Interviewer: The target is an anti-sigma factor antagonist: MIHSTPHSHDITVVRPGVERLTAINAKTFKEEVGALVEAGAGRLVIDFKETTFLDSSGLGALTGVLKKIGHRGDLVVCGLSAEVEQLFRICRMDRVFTVYRDEASAIQALSEKA

The starting antibody Fv is: VH: QVQLQESGPGLVKPSETLSLTCTVSGFSIIDYNAHWVRQAPGKGLEWLGVINGSGDPDYNTPFTSRLTISVDTSKNQFSLKLSSVTAADTAVYYCARQFNTYFDHWGQGTLVTVSS VL: EIVLTQSPDFQSVTPKEKVTITCRASQSDDAFLHWYQQKPDQSPKLLIKHDSQRVSGIPSRFSGSGSGTDFTLTINSLEAEDAATYYCQQMDFLTVTFGQGTKLEIK

Predicted structure:
């Protein structure tokens, strides 16, 4: 389901692999990203460039992944569509996730952190 | 290099408005939540509020009637105004950048004294 | 609203000793807990993020542990430069909360 791409500085970019992250696939998303964490991924960028809808299950899965990686590294998001960005604001997800404009911005910012 | 620096008057008269600016460099304020935190002499840290790059603020409950936080993305700055100050508002004021749920960079702090 | 209560408020310590500082949340909110060090006349500095993850550049003598409502910062061989005030912090969707602080002084 997910598509992951390794980068330098222990960064892994993950795309959910679905246009809509919902109750139908949120558990699978959480499990697959969790497997990356268990395999040692330390810095995750979740890129929503091609995922333009989330429901409460999708948000819950994203929060669950943040908690899972939190003891081992960092997780940020990027590429939010206008609709997903508005959902983040309404649900206050922008208060707990760091959000970058795009993949390049996220990679640059994480590469500059020690 | 990420840096934040507070600026503004160090002395404010009671009942007037305290006004501070945080100038940031090494990152764009559009991408981050930015906070004001203060520390009265000999006391602990007190969170005042937050703003995002779109200008959406949230305030700690005791300050909702007196506090305004604003952002100017063209200048890479955000600001604090606290109205109707008293001696209880005497503190070192810090600006800080949020990463996820923690503060990864802080300004050096500026002391503001409220005195006649 | 969650209150973070640190213990002790103050501790006078000898170099090379192990120091333990606790932070207790008034209720569990599944939020991460973070630890900061503040030396006199300086701004706070992040030490530990996400309960237990040491920030890059922080000496290995610092460690964090705990979950739920009970969290601990440990300094496993205190050095003179560790004399400072230590704060715990959580953030939820609405508020940021700091503990009241723990001041460490060297005997």
């Amino acid at each position: 389901m997910i598509h992951s791409t390794p980068h330098s500085h222990d960064i892994t970019v993950v795309r959910p692999g679905v246009e809509r992250l919902t109750a139908i696939n949120a558990k699978t998303f959480k499990e697959e990203v969790g497997a990356l964490v268990e395999a040692g991924a330390g810095r995750l960028v979740i890129d929503f460039k091609e995922t333009t809808f989330l429901d409460s299950s999708g948000l819950g899965a994203l929060t669950g992944v943040l908690k899972k990686i939190g003891h081992r590294g960092d997780l940020v998001v990027c590429g939010l569509s206008a609709e997903v960005e508005q959902l983040f604001r309404i649900c206050r997800m922008d208060r707990v996730f760091t959000v970058y404009r795009d993949e390049a911005s996220a990679i640059q910012a994480l590469s500059e952190k020690a | 290099q990420v840096q934040l620096q507070e600026s503004g008057p160090g002395l404010v008269k009671p009942s007037e408005t305290l006004s501070l600016t945080c100038t940031v460099s090494g990152f764009s304020i559009i991408d981050y939540n930015a906070h004001w935190v203060r520390q009265a002499p000999g006391k602990g840290l007190e969170w005042l509020g937050v703003i995002n790059g779109s200008g959406d603020p949230d305030y700690n409950t005791p300050f909702t009637s007196r506090l305004t936080i604003s952002v100017d993305t063209s200048k890479n700055q955000f600001s604090l105004k606290l109205s109707s100050v008293t001696a209880a508002d005497t503190a070192v004021y810090y600006c800080a950048r949020q990463f996820n749920t923690y503060f990864d960079h802080w300004g050096q702090g500026t002391l503001v004294t409220v005195s006649s | 609203e969650i209150v973070l209560t640190q213990s002790p408020d103050f501790q006078s310590v000898t170099p090379k000793e192990k120091v333990t500082i606790t932070c207790r949340a008034s209720q569990s909110d599944d939020a991460f807990l973070h630890w900061y060090q503040q030396k006199p006349d300086q701004s706070p500095k992040l030490l530990i993020k996400h309960d237990s993850q040491r920030v890059s550049g922080i000496p290995s003598r610092f460690s964090g542990s705990g979950s739920g409502t009970d969290f601990t910062l440990t300094i496993n061989s205190l050095e003179a430069e560790d004399a400072a005030t230590y704060y715990c912090q959580q953030m939820d969707f609405l508020t940021v909360t700091f503990g009241q602080g723990t001041k460490l002084e060297i005997k």

Designer: All structures and outcomes here are computed by a structural model, so they are plausible but unmeasured.

Interviewer: Numbering each chain sequentially, what does VH Y32L do?

Designer: Predicted affinity falls sharply. VH Tyr32, in CDR-H1, lies against the target's Thr98 and Tyr100 and hydrogen-bonds to the latter. Leucine reaches only Thr98, and VH Asn100 loses its bond to the target's Leu75 backbone. The ring and hydroxyl probably supply reach and polarity that leucine lacks.

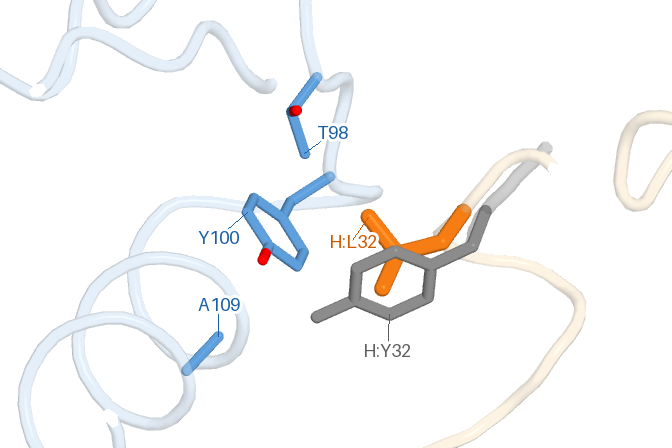
VH Y32L, with the old side chain gray, the new one orange, and target Thr98, Tyr100 and Ala109 blue. Only one of the repeated predictions is pictured each time, with dashes for its possible hydrogen bonds; only those that persist from model to model count as bonds in the text.

Interviewer: And VH N100R, in CDR-H3?

Designer: The calculation strongly disfavors it. VH Asn100 hydrogen-bonds to the target's backbone at Leu75 and Thr98, and to the Thr98 side chain. With arginine, no reliable pose emerges. A short amide seems to fit where a long, charged group cannot.

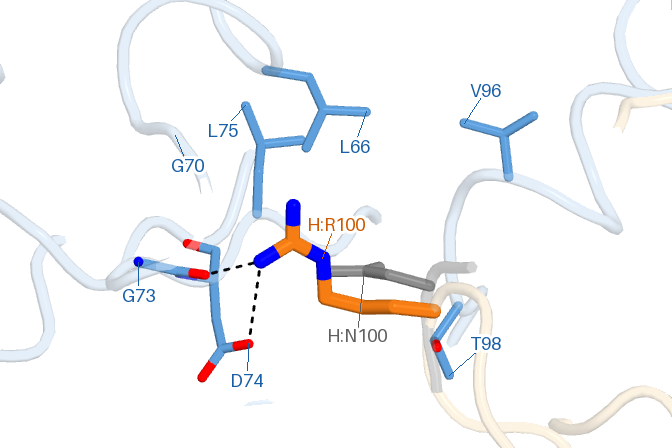
VH N100R amid target residues including Asp74, Leu75, Val96 and Thr98.

Interviewer: What about VH I30R+S54Y?

Designer: This candidate is a better predicted binder and becomes the baseline. In CDR-H2, VH Ser54 has no consistent partner, whereas tyrosine rests on the target's Glu85 and Arg89 and hydrogen-bonds to Glu85. VH position 30 only grazes target Arg101 either way. The mutations arrive together, so this comparison cannot credit either alone.

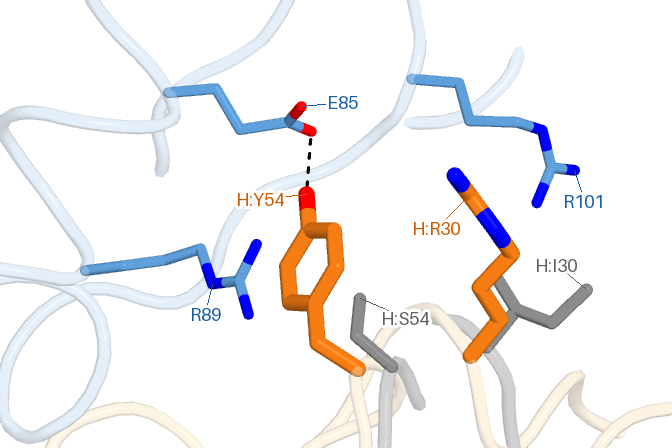
VH I30R+S54Y with target Glu85, Arg89 and Arg101.

Interviewer: How does VH F99S fare?

Designer: It is a far poorer predicted binder. VH Phe99, in CDR-H3, nestles among the target's Asp74, Val76, Thr98, Leu110 and Lys113. The serine candidate cannot be placed with confidence, plausibly because so much nonpolar surface is gone.

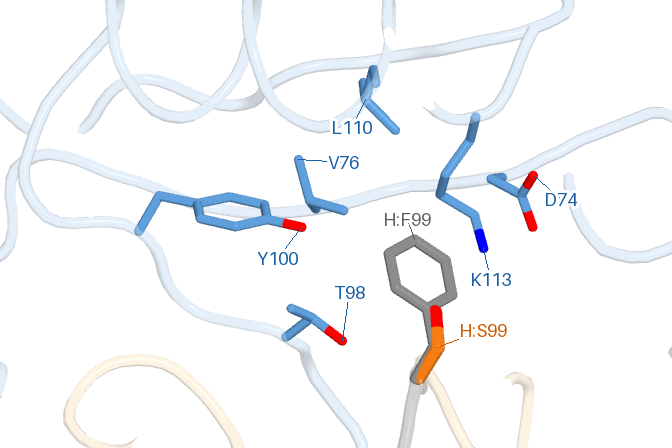
VH F99S laid onto the baseline's pose, with target Asp74, Val76, Thr98, Leu110 and Lys113.

Interviewer: And VH D31Y+A34Q, in CDR-H1?

Designer: Predicted affinity holds about level, so the baseline stays. VH Asp31 skims target Val99, while tyrosine leans on target Tyr100 and Arg101. VH position 34 makes no lasting target contact before or after. The added packing brings no net gain, though the mutations could offset each other.

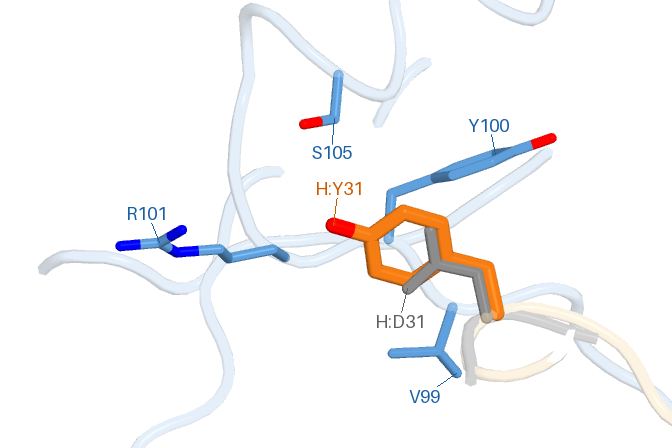
VH D31Y beside target Val99, Tyr100, Arg101 and Ser105.

Interviewer: What happens with VH N33D?

Designer: It is heavily disfavored by the calculation. VH Asn33, in CDR-H1, hydrogen-bonds to the target's Asp94 backbone. Aspartate instead forms a salt bridge with target Arg95, but puts negative charge beside Asp94. VH Val50 also loses contact with Arg95, while VL Gln53 gains a bond to the target's Gly73 backbone. Repulsion and the lost contacts probably outweigh the gains.

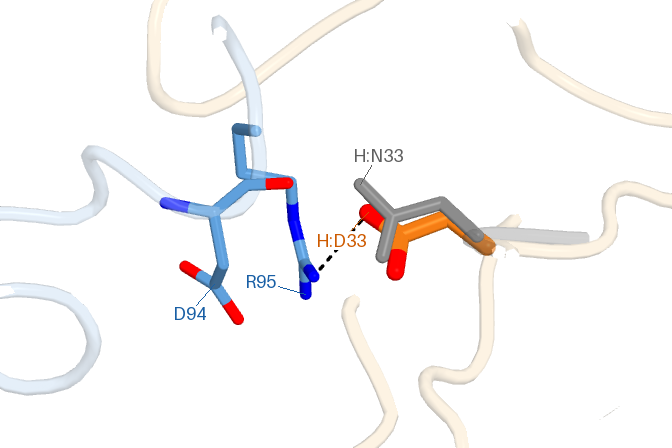
VH N33D with target Asp94 and Arg95.

Interviewer: What about VL Q53L, in CDR-L2?

Designer: Predicted affinity rises, and the mutation is carried forward. In the baseline, VL Gln53 hydrogen-bonds to the target's Arg72 backbone. Leucine trades that for packing along His71, Arg72 and Gly73, suggesting this target loop rewards snug nonpolar cover more than a polar link.

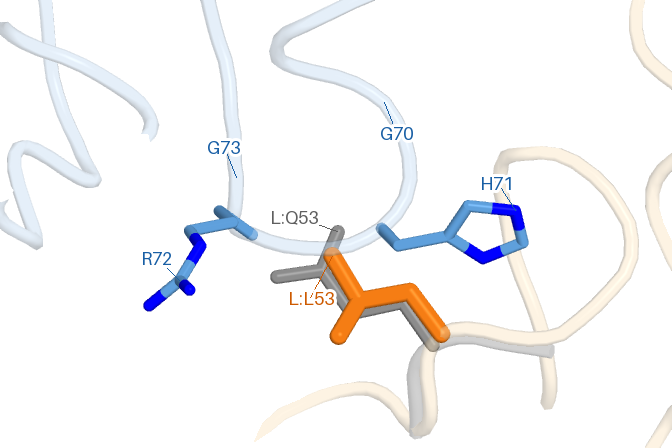
VL Q53L beside target Gly70, His71, Arg72 and Gly73.

Interviewer: And VH Y54R?

Designer: The calculation has no clear preference, so tyrosine stays. Arginine replaces tyrosine's contacts at target Glu85 with salt bridges to Glu85 and Asp94. It still lies against target Arg89, now a like charge, and VH Asn52 loses its bond to Asp94. These effects may cancel.

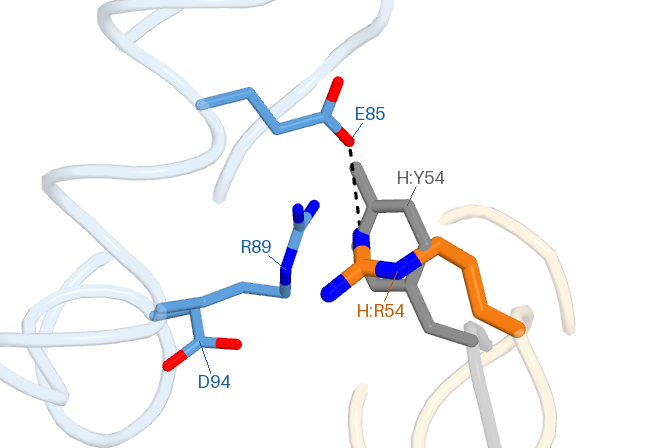
VH Y54R with target Glu85, Arg89 and Asp94.

Interviewer: How about VL L53H?

Designer: That makes a poorer predicted binder. Of the target loop that leucine covers, histidine retains only Arg72, and VH Phe99 loses contact with target Leu110. This supports the idea that broad packing matters here.

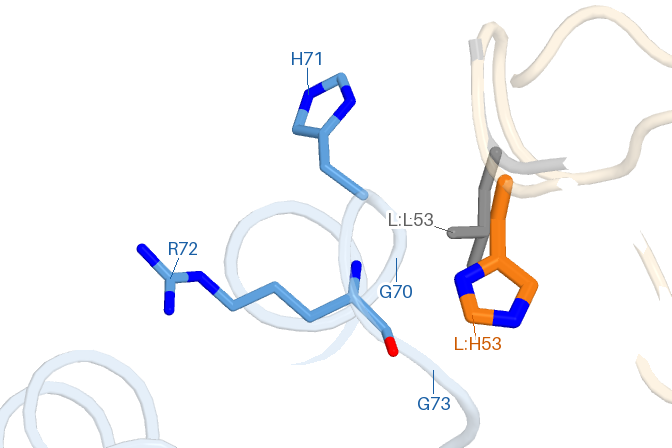
VL L53H beside target Gly70, His71, Arg72 and Gly73.

Interviewer: What does VH R97Y do in CDR-H3?

Designer: Predicted affinity falls. VH Arg97 sits near the target's similarly charged Lys113, while tyrosine finds no stable partner, and VL Leu53 slips off target His71. Removing a repulsion might be expected to help, so the local contacts don't explain this result.

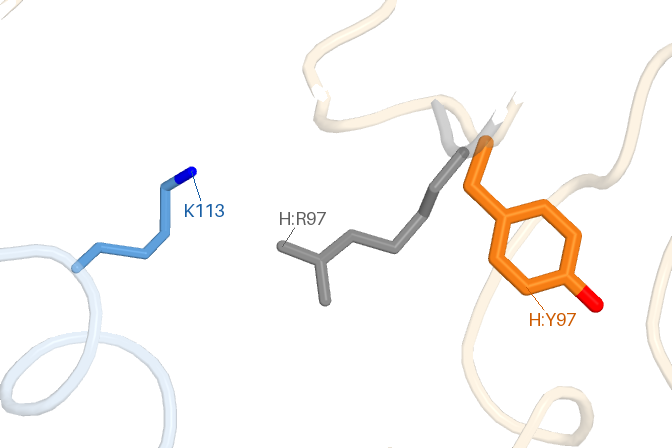
VH R97Y with target Lys113.

Interviewer: And next door, VH Q98S?

Designer: It is favored by the calculation and joins the baseline. VH Gln98 hydrogen-bonds to the target's Arg95 backbone, whereas serine merely brushes target Thr98. VH Asn33 gains a bond to Arg95, but VH Asp56 comes near the like charge of target Asp94, and VH Phe99 leaves Thr98. A smaller residue may let its neighbors settle, though the contacts give no clear reason.

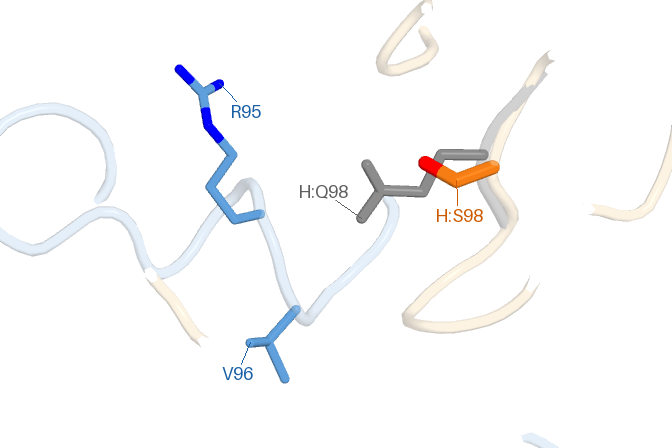
VH Q98S with target Arg95 and Val96.

Interviewer: What about VH F99R + VL F32Q?

Designer: Predicted affinity falls steeply. VH Arg99 exchanges the ring's packing for a bond to the target's Ala109 backbone. In CDR-L1, VL Phe32 covers target Leu66, Lys67 and Gly70; glutamine keeps only Gly70, also bonding to its backbone. VH Asn100 loses bonds to target Thr98 and VL Leu53 leaves target Arg72, although VL His50 gains packing. Lost aromatic surface is a likely cause, but neither mutation can be blamed alone.

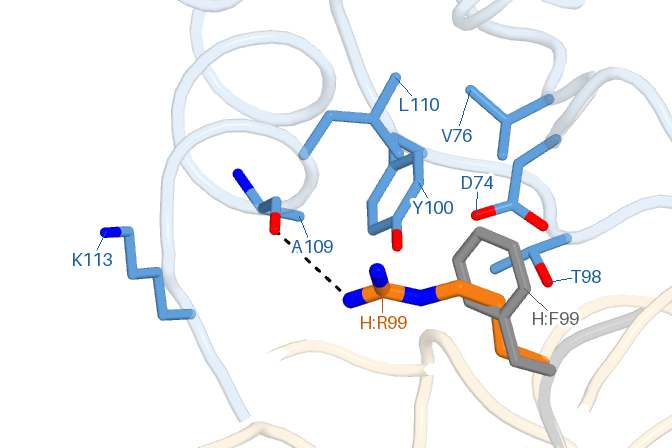
VH F99R among target residues including Asp74, Val76, Ala109, Leu110 and Lys113.

Interviewer: How does VH P57Y, in CDR-H2, compare?

Designer: It is about as good a predicted binder and is not kept. Both residues scarcely reach target Arg95. VH Asn100 gains packing against target Val96, while VH Asn33 and VH Asp56 lose hydrogen bonds to Arg95, perhaps an even trade.

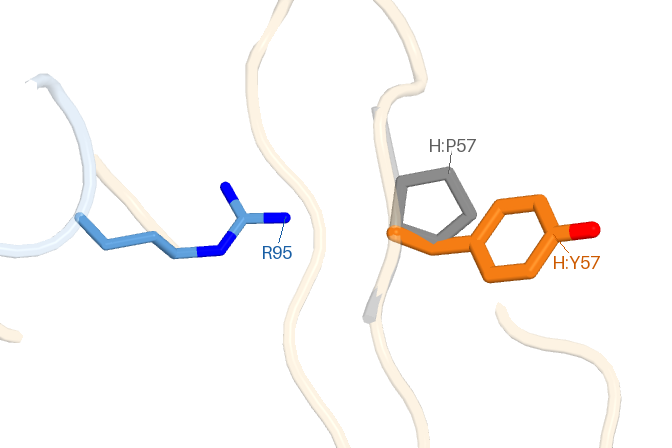
VH P57Y with target Arg95.

Interviewer: And VL F93H, in CDR-L3?

Designer: Predicted affinity is essentially unchanged, and phenylalanine remains. Either ring sits against the target's Arg92, Met93 and Val96, so a flat shape may matter more here than hydrophobicity.

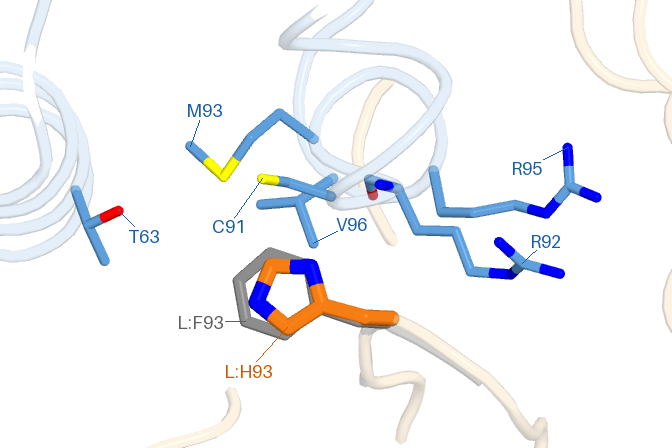
VL F93H among target residues including Arg92, Met93 and Val96.

Interviewer: What about going back with VH R30I?

Designer: The calculation is indifferent, so arginine stays. VH Arg30 lies near the positive charge of target Arg101; isoleucine has no persistent contact, and VH Asp31 picks up packing against target Tyr100. This suggests VH S54Y supplies the benefit of the earlier pair.

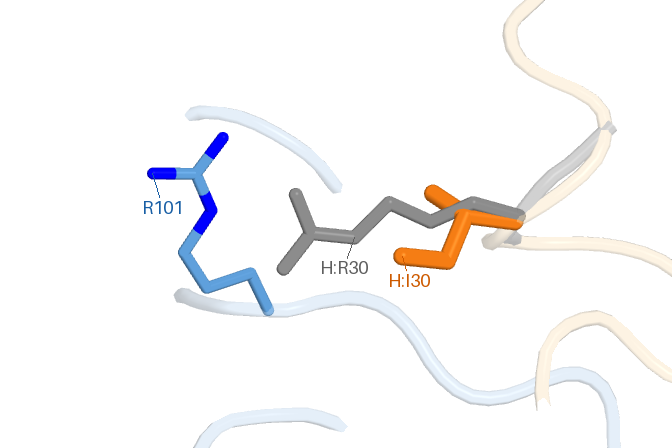
VH R30I with target Arg101.

Interviewer: Which candidate is best overall?

Designer: The one carrying VH I30R+S54Y+Q98S and VL Q53L. It is a far better predicted binder than the start, with a confidently modelled interface: VH: QVQLQESGPGLVKPSETLSLTCTVSGFSIRDYNAHWVRQAPGKGLEWLGVINGYGDPDYNTPFTSRLTISVDTSKNQFSLKLSSVTAADTAVYYCARSFNTYFDHWGQGTLVTVSS VL: EIVLTQSPDFQSVTPKEKVTITCRASQSDDAFLHWYQQKPDQSPKLLIKHDSLRVSGIPSRFSGSGSGTDFTLTINSLEAEDAATYYCQQMDFLTVTFGQGTKLEIK

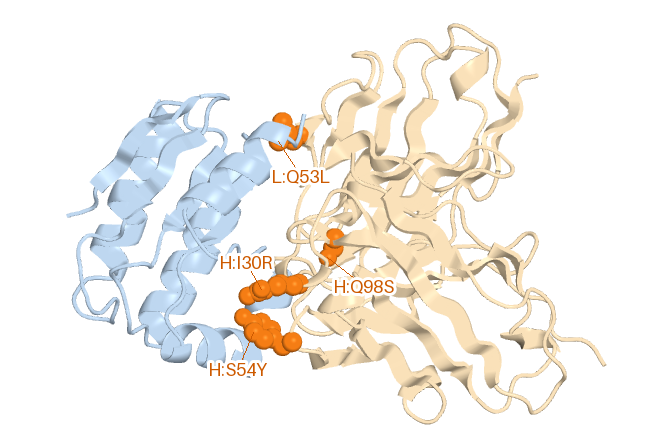
The final complex, with the target pale blue, the binder pale orange, and side chains that differ from the start as orange spheres.

Interviewer: So what does this target want from a binder?

Designer: The predictions favor aromatic rings at VH Tyr32 and VH Phe99, covering the target around Tyr100 and Val76, and short neutral amides at VH Asn33 and VH Asn100 that bond to its backbone. They also favor leucine at VL 53, a small serine at VH 98, arginine over tyrosine at VH 97, and probably a side chain at VH 54 long enough to reach target Glu85. VL 93 accepts either ring tried, and VL Phe32 looks worth keeping, though its role is not isolated.

They disfavor replacing those VH rings, putting arginine at VH 100, or placing an acid at VH 33 beside target Asp94. The changes tried at VH 30, 31, 34 and 57 offer little predicted benefit.